The target is a hybrid signal transduction histidine kinase and diguanylate cyclase/phosphodiesterase from Alcanivoracaceae; the sequence shown may be one domain of it.

Target sequence: MSRQEAVDLAVIQELKEVMGADFPRLVVSFVKDGEQRLRAIQGGLVAADVEVVRQQAHSFKGSSGNLGAVRVSALCLEMESAARDGDLAVAASLFDPLREAFESARMRLESL

Starting binder sequence: MKIEDLEKIIREILKEKKKEFSGNPELFFLDILRRVRLEKIENIDEKERIELLKELFEIFKEIIQ

Here is the predicted structure of the unmutated complex.
């Protein structure tokens, strides 16, 4: 990302062009999904359930990557990898950065 | 890429992920877009690609309605 961008603006501009009036619904859906994923990840971390963390990080990686929220996707990849290795401490250390990256992406998406 | 090709792509993805589509059709469309990009659209410039993707979105809306 050339300038620090919570989302890849080229991806977003293409999506706005393609979806037109339906683009705001995409933003609503992504935000709702991301909030649900973060709650599930937190629950998995609290329960020490590495498989839940892995599954949720994997799915969130996909949806965020498709939208161009590249930092969210990158943190999800790290969390998925840590969870796959059974390293709950590393996975847990990524939660606050992940939440912060998501909030930045959300704020940018809602301002477009 | 032809309209029939787009419809085929959408229907194949629906077979694979039908349970994942309820409640989040817009996120599902992003998966379709990713699949279409990976299948490489030959001899198509940026303007033609945008128009094709608009058609894809319209077909998508018709199918999952």
């Amino acid at each position: 990302m050339s300038r620090q961008e919570a989302v890849d603006l080229a991806v977003i501009q293409e999506l706005k062009e393609v979806m037109g009036a339906d683009f705001p619904r995409l933003v609503v859906s992504f935000v709702k999904d991301g909030e649900q994923r973060l709650r599930a990840i937190q629950g998995g971390l609290v329960a020490a359930d590495v498989e839940v963390v892995r599954q949720q990080a994997h799915s969130f990686k996909g949806s965020s990557g498709n939208l161009g929220a590249v930092r969210v996707s990158a943190l999800c990849l790290e969390m998925e990898s840590a969870a796959r290795d059974g390293d709950l401490a590393v996975a847990a250390s990524l939660f606050d950065p992940l939440r912060e990256a998501f909030e930045s992406a959300r704020m940018r998406l809602e301002s477009l | 890429m032809k309209i029939e090709d787009l419809e085929k792509i959408i229907r194949e993805i629906l077979k694979e992920k039908k349970k994942e589509f309820s409640g989040n059709p817009e996120l599902f469309f992003l998966d379709i877009l990713r699949r279409v990009r990976l299948e490489k659209i030959e001899n198509i410039d940026e303007k033609e690609r945008i128009e094709l993707l608009k058609e894809l979105f319209e077909i998508f809306k018709e199918i999952i309605q």

Every structure and every ranking described here was computed, and none of it was measured in a laboratory.

The first variant carried three substitutions in the binder: Leu27Phe and Leu30Gln on the second helix, and Phe57Ile on the third. Leu27 had rested against the target's Ser29, Phe30 and Asp33. Leu30 had sat among the target's Leu15, Leu26, Asn66 and Leu67, and Phe57 had covered its Val18, Met19 and Asp22. The variant was predicted to diminish binding severely compared with the starting design. The model no longer placed the binder with confidence, so no new contacts can be read. Glutamine's polar side chain may have been a poor match for the leucines around position 30, but the three substitutions can't be separated.

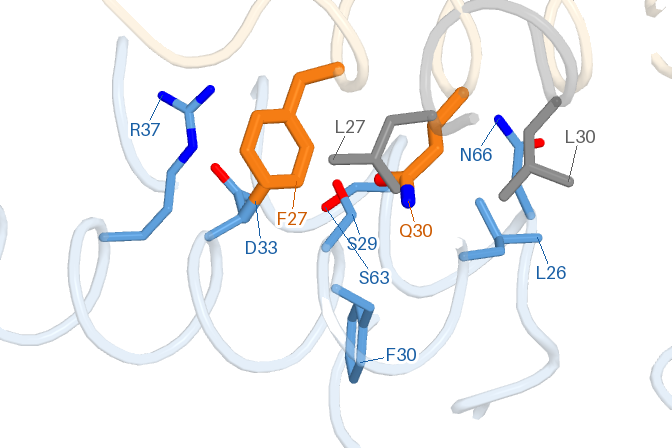
Close-up of Leu30Gln and Leu27Phe near the target's Leu26, Ser29, Phe30 and Asn66, with the old side chains gray, the new ones orange and the target's residues blue. Here and below, any dashes link polar atoms that lie close in one sampled model; the description keeps to bonds found in a majority of the models.

The next variant made one substitution in the starting design, Phe57Tyr on the third helix. The phenylalanine lay against the target's Val18, Met19 and Asp22, with no hydrogen bond to any of them. This variant came out ahead in the prediction and became the running best. Tyr57 kept all three contacts and added a hydrogen bond to Asp22. The likely reason is that tyrosine keeps the aromatic ring while its hydroxyl gives the polar Asp22 a partner.

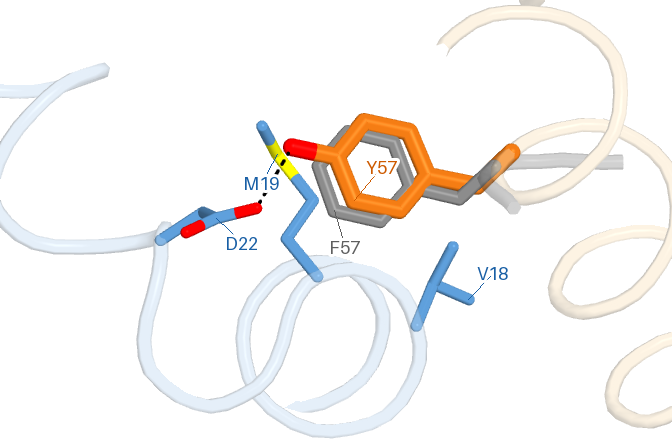
Close-up of Phe57Tyr beside the target's Val18, Met19 and Asp22.

Four substitutions followed together: Phe29Lys on the second helix, and Ile50Val, Leu53Glu and Lys54Arg on the third. In the running best, Phe29 met the target's Val18 and Met19, Ile50 met Glu14 and Glu17, Leu53 met Glu14 and Val18, and Lys54 lay along Glu17. The variant was computed to be strongly unfavorable, and the running best stayed in place. Again the predicted placement was too uncertain to show new contacts. One plausible contributor is Glu53, which would bring a negative charge toward the target's own Glu14, though the other three changes may have mattered too.

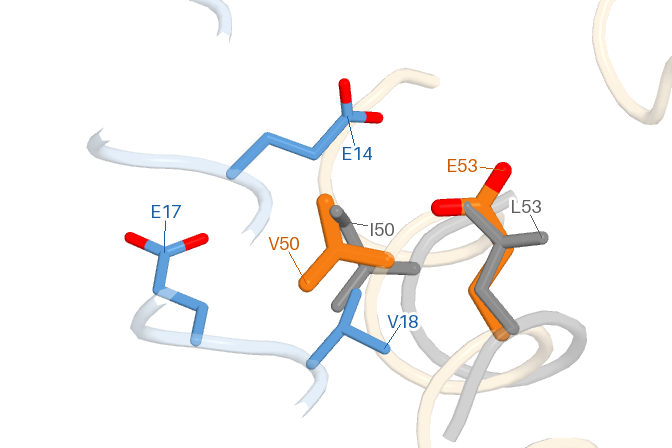
Close-up of Ile50Val and Leu53Glu near the target's Glu14, Glu17 and Val18.

Another variant combined Arg34Ser on the second helix with Arg49Lys and Tyr57Leu on the third. Arg34 had lain against the target's Asn66, Arg49 had formed a salt bridge with Glu14, and Tyr57 had held Val18, Met19 and Asp22 as described. It ranked lower than the running best, which was kept. Ser34 still met Asn66, and Lys49 still paired with Glu14. Leu57, however, reached only Met19, while the binder's Lys54 picked up a contact with Val18. The lost contacts at position 57, including the hydrogen bond to Asp22, probably explain part of the drop.

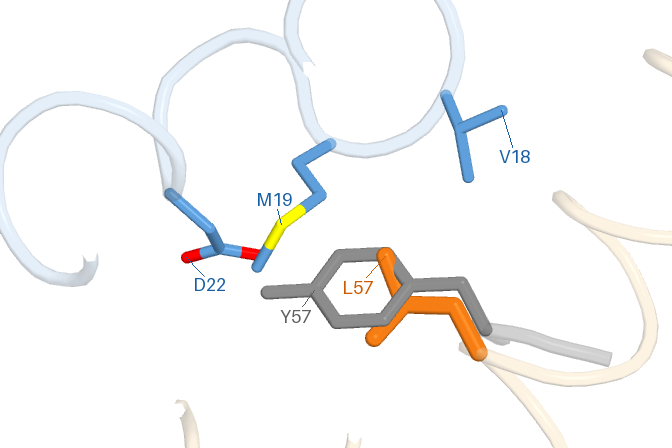
Close-up of Tyr57Leu beside the target's Val18, Met19 and Asp22.

The following variant held Glu26Asp and Leu30Arg on the second helix and Lys61Glu on the third. Glu26 had touched the target's Met19, Arg25 and Leu26, with a salt bridge to Arg25 and a hydrogen bond to Ser29. Leu30 sat in its leucine-rich surroundings, and Lys61 formed a salt bridge with Asp22. Binding was predicted to diminish by a large margin, so the running best was unchanged. No reliable arrangement emerged from the model. Glu61 would replace an attraction to Asp22 with a repulsion, which may have contributed alongside the other two changes.

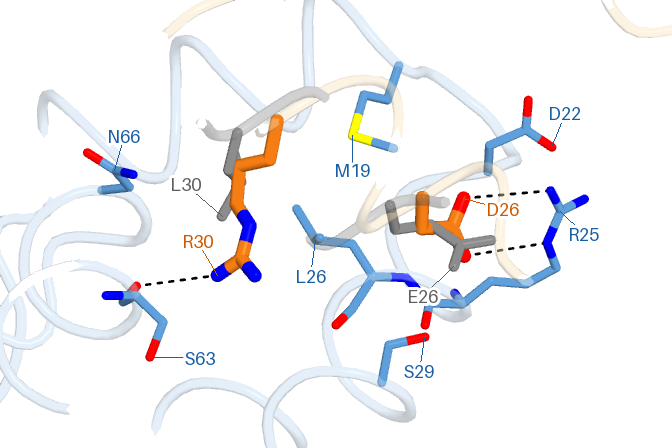
Close-up of Leu30Arg and Glu26Asp near the target's Met19, Arg25, Leu26, Ser29 and Asn66.

Position 30 was then changed alone, with Leu30Ala. The leucine it replaced touched the target's Leu15, Leu26, Asn66 and Leu67. The variant ranked level with the running best and was not carried forward. Ala30 made only marginal contact with those four residues. Nearby, the binder's Asp31 gained contact and a hydrogen bond with Asn66, and Leu33 reached Glu14, while Ile50 let go of Glu14. These small gains may have offset the lost leucine surface.

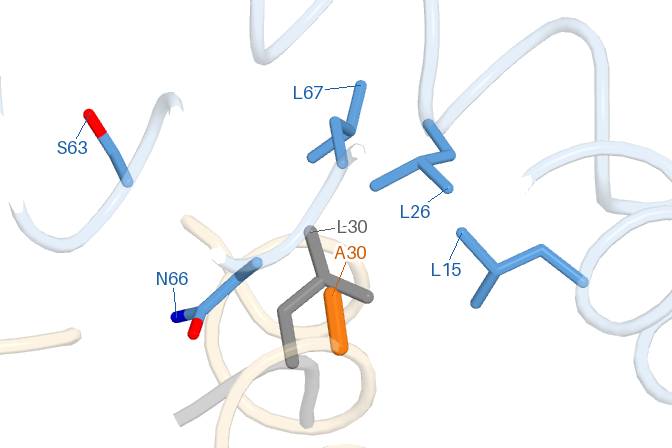
Close-up of Leu30Ala near the target's Leu15, Leu26, Asn66 and Leu67.

A four-part variant came next: Leu30Ile and Arg34Tyr on the second helix, and Tyr57Phe and Lys61Glu on the third. With Leu30 still in the running best, the old contacts were those already given: the leucine cluster for position 30, Asn66 for Arg34, Val18, Met19 and Asp22 for Tyr57, and a salt bridge to Asp22 for Lys61. The variant fell far behind in the prediction, and the running best stood. Ile30 kept all its neighbors but Leu67. Tyr34 still touched Asn66 and hydrogen-bonded to its backbone, and the binder's Asp31 also hydrogen-bonded to Asn66. Phe57 lost both Val18 and the hydrogen bond to Asp22, and Glu61 sat near that same aspartate. The likeliest trouble is around Asp22, where a hydrogen bond was lost and a matching negative charge arrived.

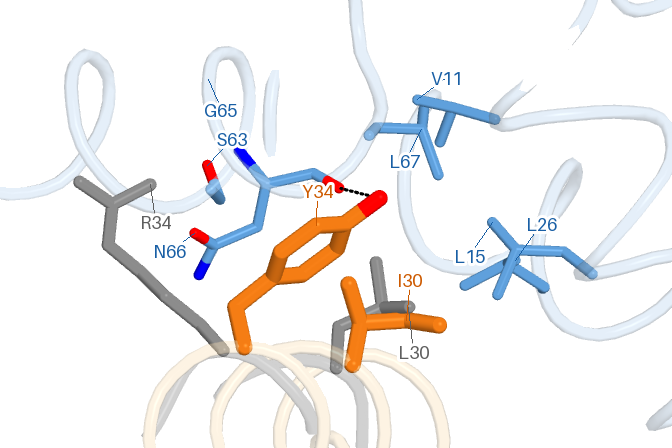
Close-up of Leu30Ile and Arg34Tyr near the target's Leu15, Leu26, Asn66 and Leu67.

Tyr57Asn was tested by itself. The question was whether a smaller polar residue could stand in for a tyrosine that both covered Val18, Met19 and Asp22 and hydrogen-bonded to Asp22. It was computed to be highly unfavorable, and the running best was retained. Asn57 kept the hydrogen bond but lost the broader contact with all three residues. The binder's Glu26 also lost Met19, and its Glu46 came near the target's Glu14, while Arg37 gained Glu14 and Lys54 gained Val18. The hydrogen bond alone was apparently not enough without the aromatic surface.

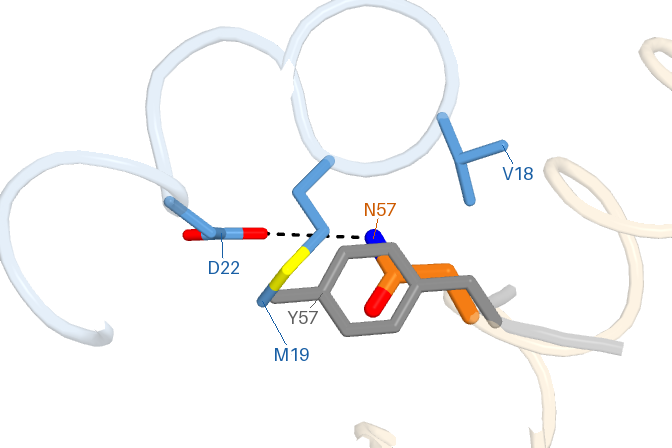
Close-up of Tyr57Asn beside the target's Val18, Met19 and Asp22.

The next variant joined Glu26Ala on the second helix to Leu53Asn and Lys54Val on the third. Glu26 supplied the salt bridge to Arg25, the hydrogen bond to Ser29 and contacts with Met19 and Leu26. Leu53 met Glu14 and Val18, and Lys54 met Glu17. This variant came out behind, and the running best was kept. Ala26 touched only Leu26. Asn53 hydrogen-bonded to Glu14 and stayed against Val18, and Val54 exchanged Glu17 for Val18. The small, uncharged Ala26 gave up most of what the glutamate had offered, a probable part of the loss.

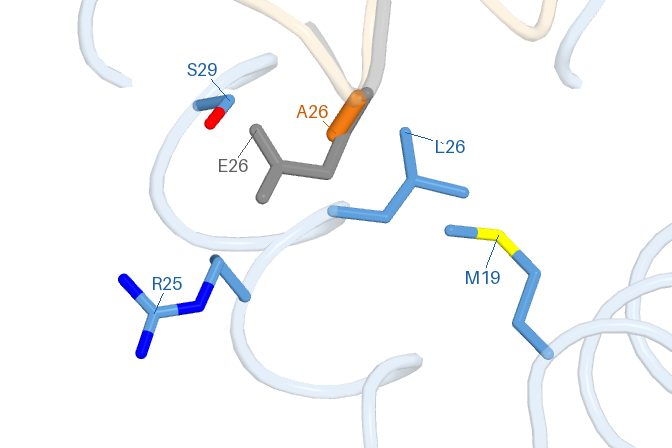
Close-up of Glu26Ala near the target's Met19, Arg25, Leu26 and Ser29.

Three more substitutions were combined: Phe29Asn on the second helix, with Arg49Tyr and Lys61Glu on the third. Phe29 had covered the target's Val18 and Met19, Arg49 had paired with Glu14, and Lys61 had paired with Asp22. The variant ranked much lower than the running best, which remained. The model gave no dependable placement. Both basic residues facing target acids had been removed, a plausible contributor, though Asn29 can't be excluded.

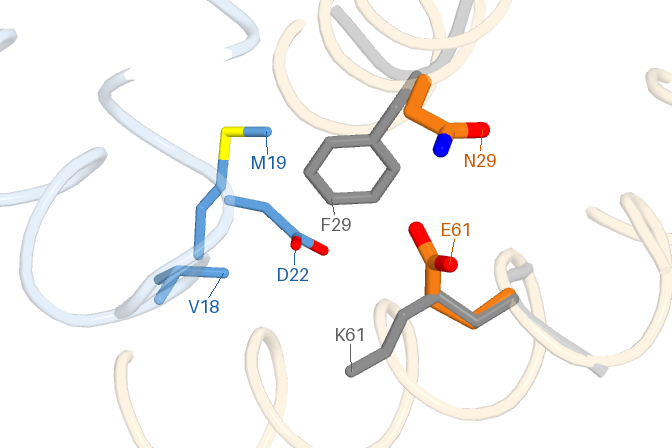
Close-up of Phe29Asn and Lys61Glu near the target's Val18, Met19 and Asp22.

Then came a variant confined to the second helix: Glu26Arg, Phe29Met and Asp31Gln. Glu26 and Phe29 had the contacts already described, while Asp31 only grazed the target's Asn66. Binding was predicted to diminish greatly, and the running best was not replaced. Arg26 still lay against Arg25 and Leu26, but now as one positive charge beside another. Met29 kept Met19 and lost Val18, Gln31 changed little, and the binder's Lys54 gained Val18. Repulsion between the binder's Arg26 and the target's Arg25 is a likely factor, not an isolated one.

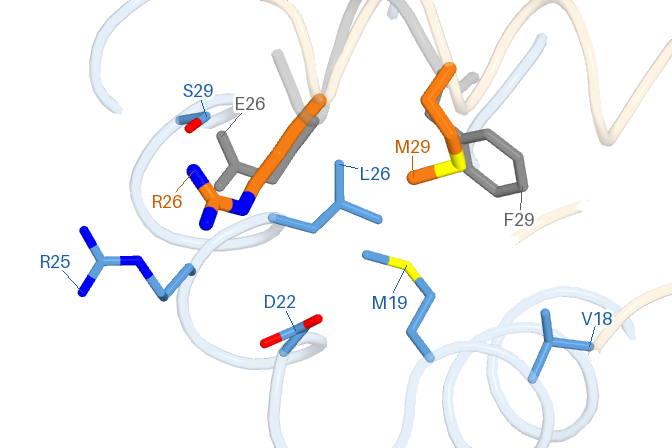
Close-up of Glu26Arg and Phe29Met near the target's Val18, Met19, Arg25, Leu26 and Ser29.

Asn24Asp, in the loop before the second helix, was combined with Leu30Ala, Asp31His and Leu33Phe on that helix. Asn24 had made slight contact with the target's Ser29, Asp31 with Asn66 and Leu33 with Leu15, while Leu30 was the larger leucine-cluster residue. The variant was predicted to boost binding and became the running best. Asp24 hydrogen-bonded to Ser29, Phe33 covered Glu14 and Leu15, and the binder's Arg34 gained Val11 and a hydrogen bond to the backbone of Gly65. His31 and Ala30 made only light contact. Glu26 lost its hydrogen bond to Ser29, and Glu46 came near the target's Glu14. Since Leu30Ala alone had changed little, the gain probably depended on its companions, perhaps including Phe33's larger nonpolar surface.

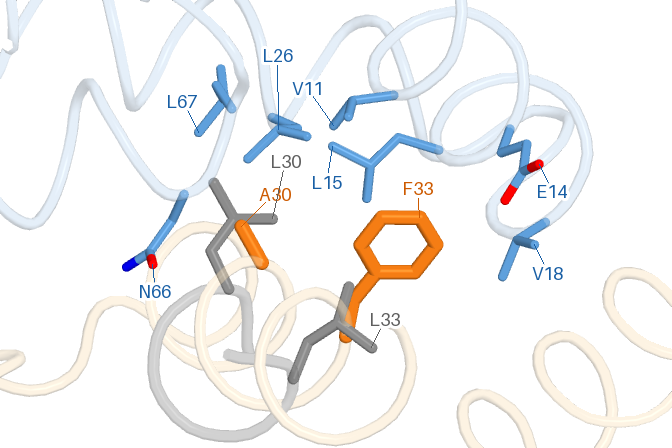
Close-up of Leu30Ala and Leu33Phe near the target's Val11, Glu14, Leu15, Leu26 and Leu67.

On this new background, Glu26Phe, Leu38Glu and Lys40Tyr were made together on the second helix. Glu26 now touched the target's Met19, Arg25 and Leu26 and kept its salt bridge to Arg25. Leu38 and Lys40 had no lasting contact with the target. The variant was computed to be favorable and became the running best. Phe26 met the same three residues without the salt bridge, and positions 38 and 40 stayed clear of the target. Arg34 added a hydrogen bond to the backbone of Asn66, while Lys61 lost its salt bridge to Asp22. Phenylalanine's nonpolar surface probably suited Met19 and Leu26, though the other two changes were not tested apart.

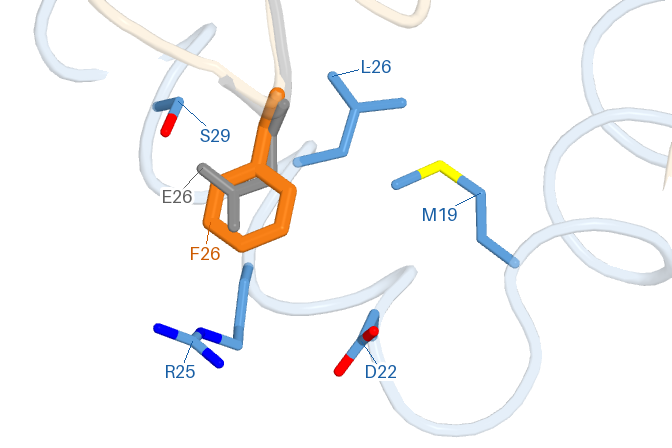
Close-up of Glu26Phe near the target's Met19, Arg25, Leu26 and Ser29.

Phe29Trp and Arg34Tyr on the second helix were then joined by Arg49Phe on the third. Phe29 met the target's Val18 and Met19. Arg34 met Val11 and Asn66 and hydrogen-bonded to the backbones of Gly65 and Asn66, and Arg49 paired with Glu14. The variant ranked lower, leaving the running best in place. Trp29 kept only Met19, Tyr34 kept only its contact with Asn66, and Phe49 scarcely reached Glu14. The binder's His31 lost Asn66, although Ile50 gained Val18 and Lys61 regained its salt bridge to Asp22. Losing two arginines, and the polar contacts they made, likely outweighed those gains.

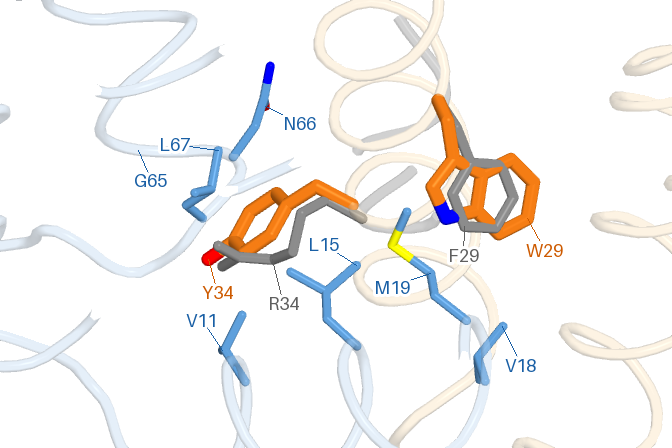
Close-up of Arg34Tyr and Phe29Trp near the target's Val11, Val18, Met19, Gly65 and Asn66.

The next set was Phe21Tyr in the loop, Phe28Leu on the second helix and Glu46Arg on the third. Phe21 only brushed the target's Asn66, Phe28 had no lasting contact, and Glu46 sat near Glu14, negative beside negative. This variant ranked higher and became the running best. Tyr21 lay against Ser63 and hydrogen-bonded to Asn66, while Arg46 formed salt bridges with Glu14 and Glu17. Leu28 still made no contact, and Lys54 lost Glu17. Turning a repulsion into an attraction at position 46 is a likely contributor, along with the new polar contact from Tyr21.

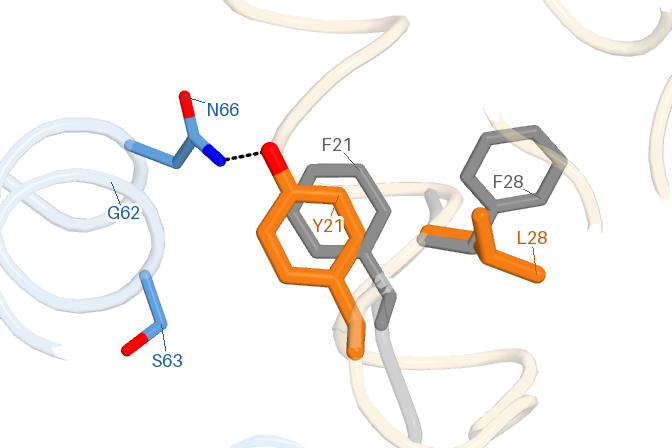
Close-up of Phe21Tyr and Phe28Leu near the target's Gly62, Ser63 and Asn66.

Lys15Arg on the first helix was combined with Ile50Val and Leu52Thr on the third. Ile50 touched the target's Glu14 and Glu17, while Lys15 and Leu52 had no lasting contact. The prediction put this variant on a par with the running best, and it was not carried forward. Val50 kept Glu14 but lost Glu17, Tyr57 regained Val18, and the other two positions remained away from the target. The modest change in side-chain size at position 50 may explain why so little shifted.

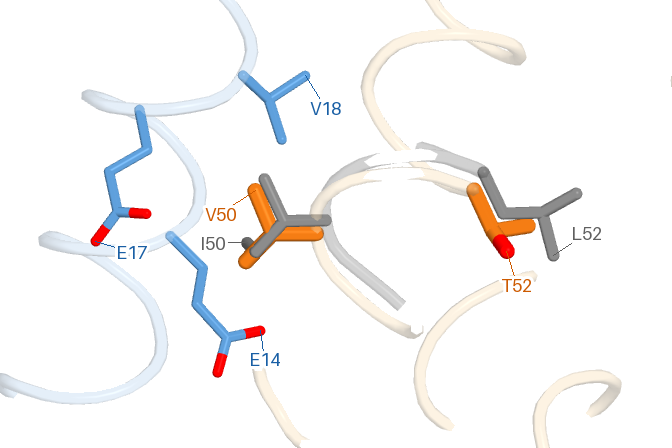
Close-up of Ile50Val and Leu52Thr near the target's Glu14, Glu17 and Val18.

The overall best was therefore the variant that brought in Tyr21, Leu28 and Arg46, on top of the substitutions carried forward before it. It was predicted to bind far better than the starting design, with a confidently modelled interface.

Final binder sequence: MKIEDLEKIIREILKEKKKEYSGDPFLLFAHIFRRVREEYIENIDRKERIELLKELYEIFKEIIQ

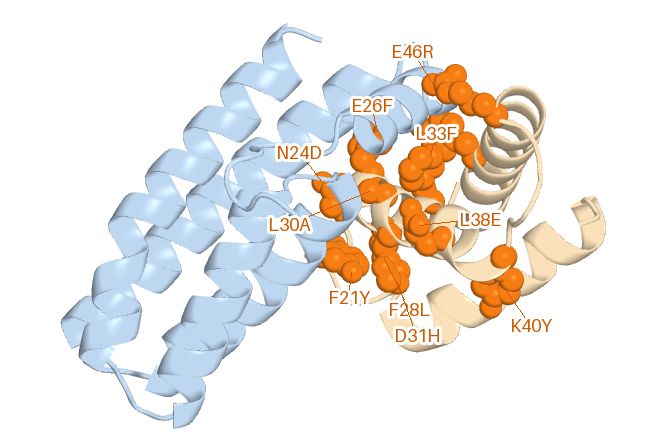
The whole final complex, with the target pale blue, the binder pale orange and the side chains that differ from the start shown as orange spheres.

What the predictions favor is a binder that lays its second and third helices, and the loop before the second, across this target. Position 57 is the best-supported lesson: it wants tyrosine, which offers both an aromatic surface for Met19 and a hydrogen bond to Asp22. Phenylalanine ranked lower when compared alone, as did asparagine. Position 26 appears to suit phenylalanine, and alanine or arginine there appeared only in variants that ranked lower. Phenylalanine also seems suitable at 29 and 33, and leucine at 27 and 53, though these were never tested alone. Position 30 tolerates alanine, and 50 probably accepts either isoleucine or valine.

The target's Glu14 and Glu17 favor basic partners, with arginine at 46 and 49 in the best design. Arginine at 34 reaches Val11, Asn66 and the backbone of Gly65, and its replacements appeared only in lower-ranked groups. Tyrosine at 21 and aspartate at 24 add hydrogen bonds to Asn66 and Ser29. The main thing to avoid is matching charge: acids near Glu14, Glu17 or Asp22, and a basic residue at 26 beside Arg25. Glutamate at 61 featured only in variants that ranked far lower, but always with other changes, so its own effect remains uncertain.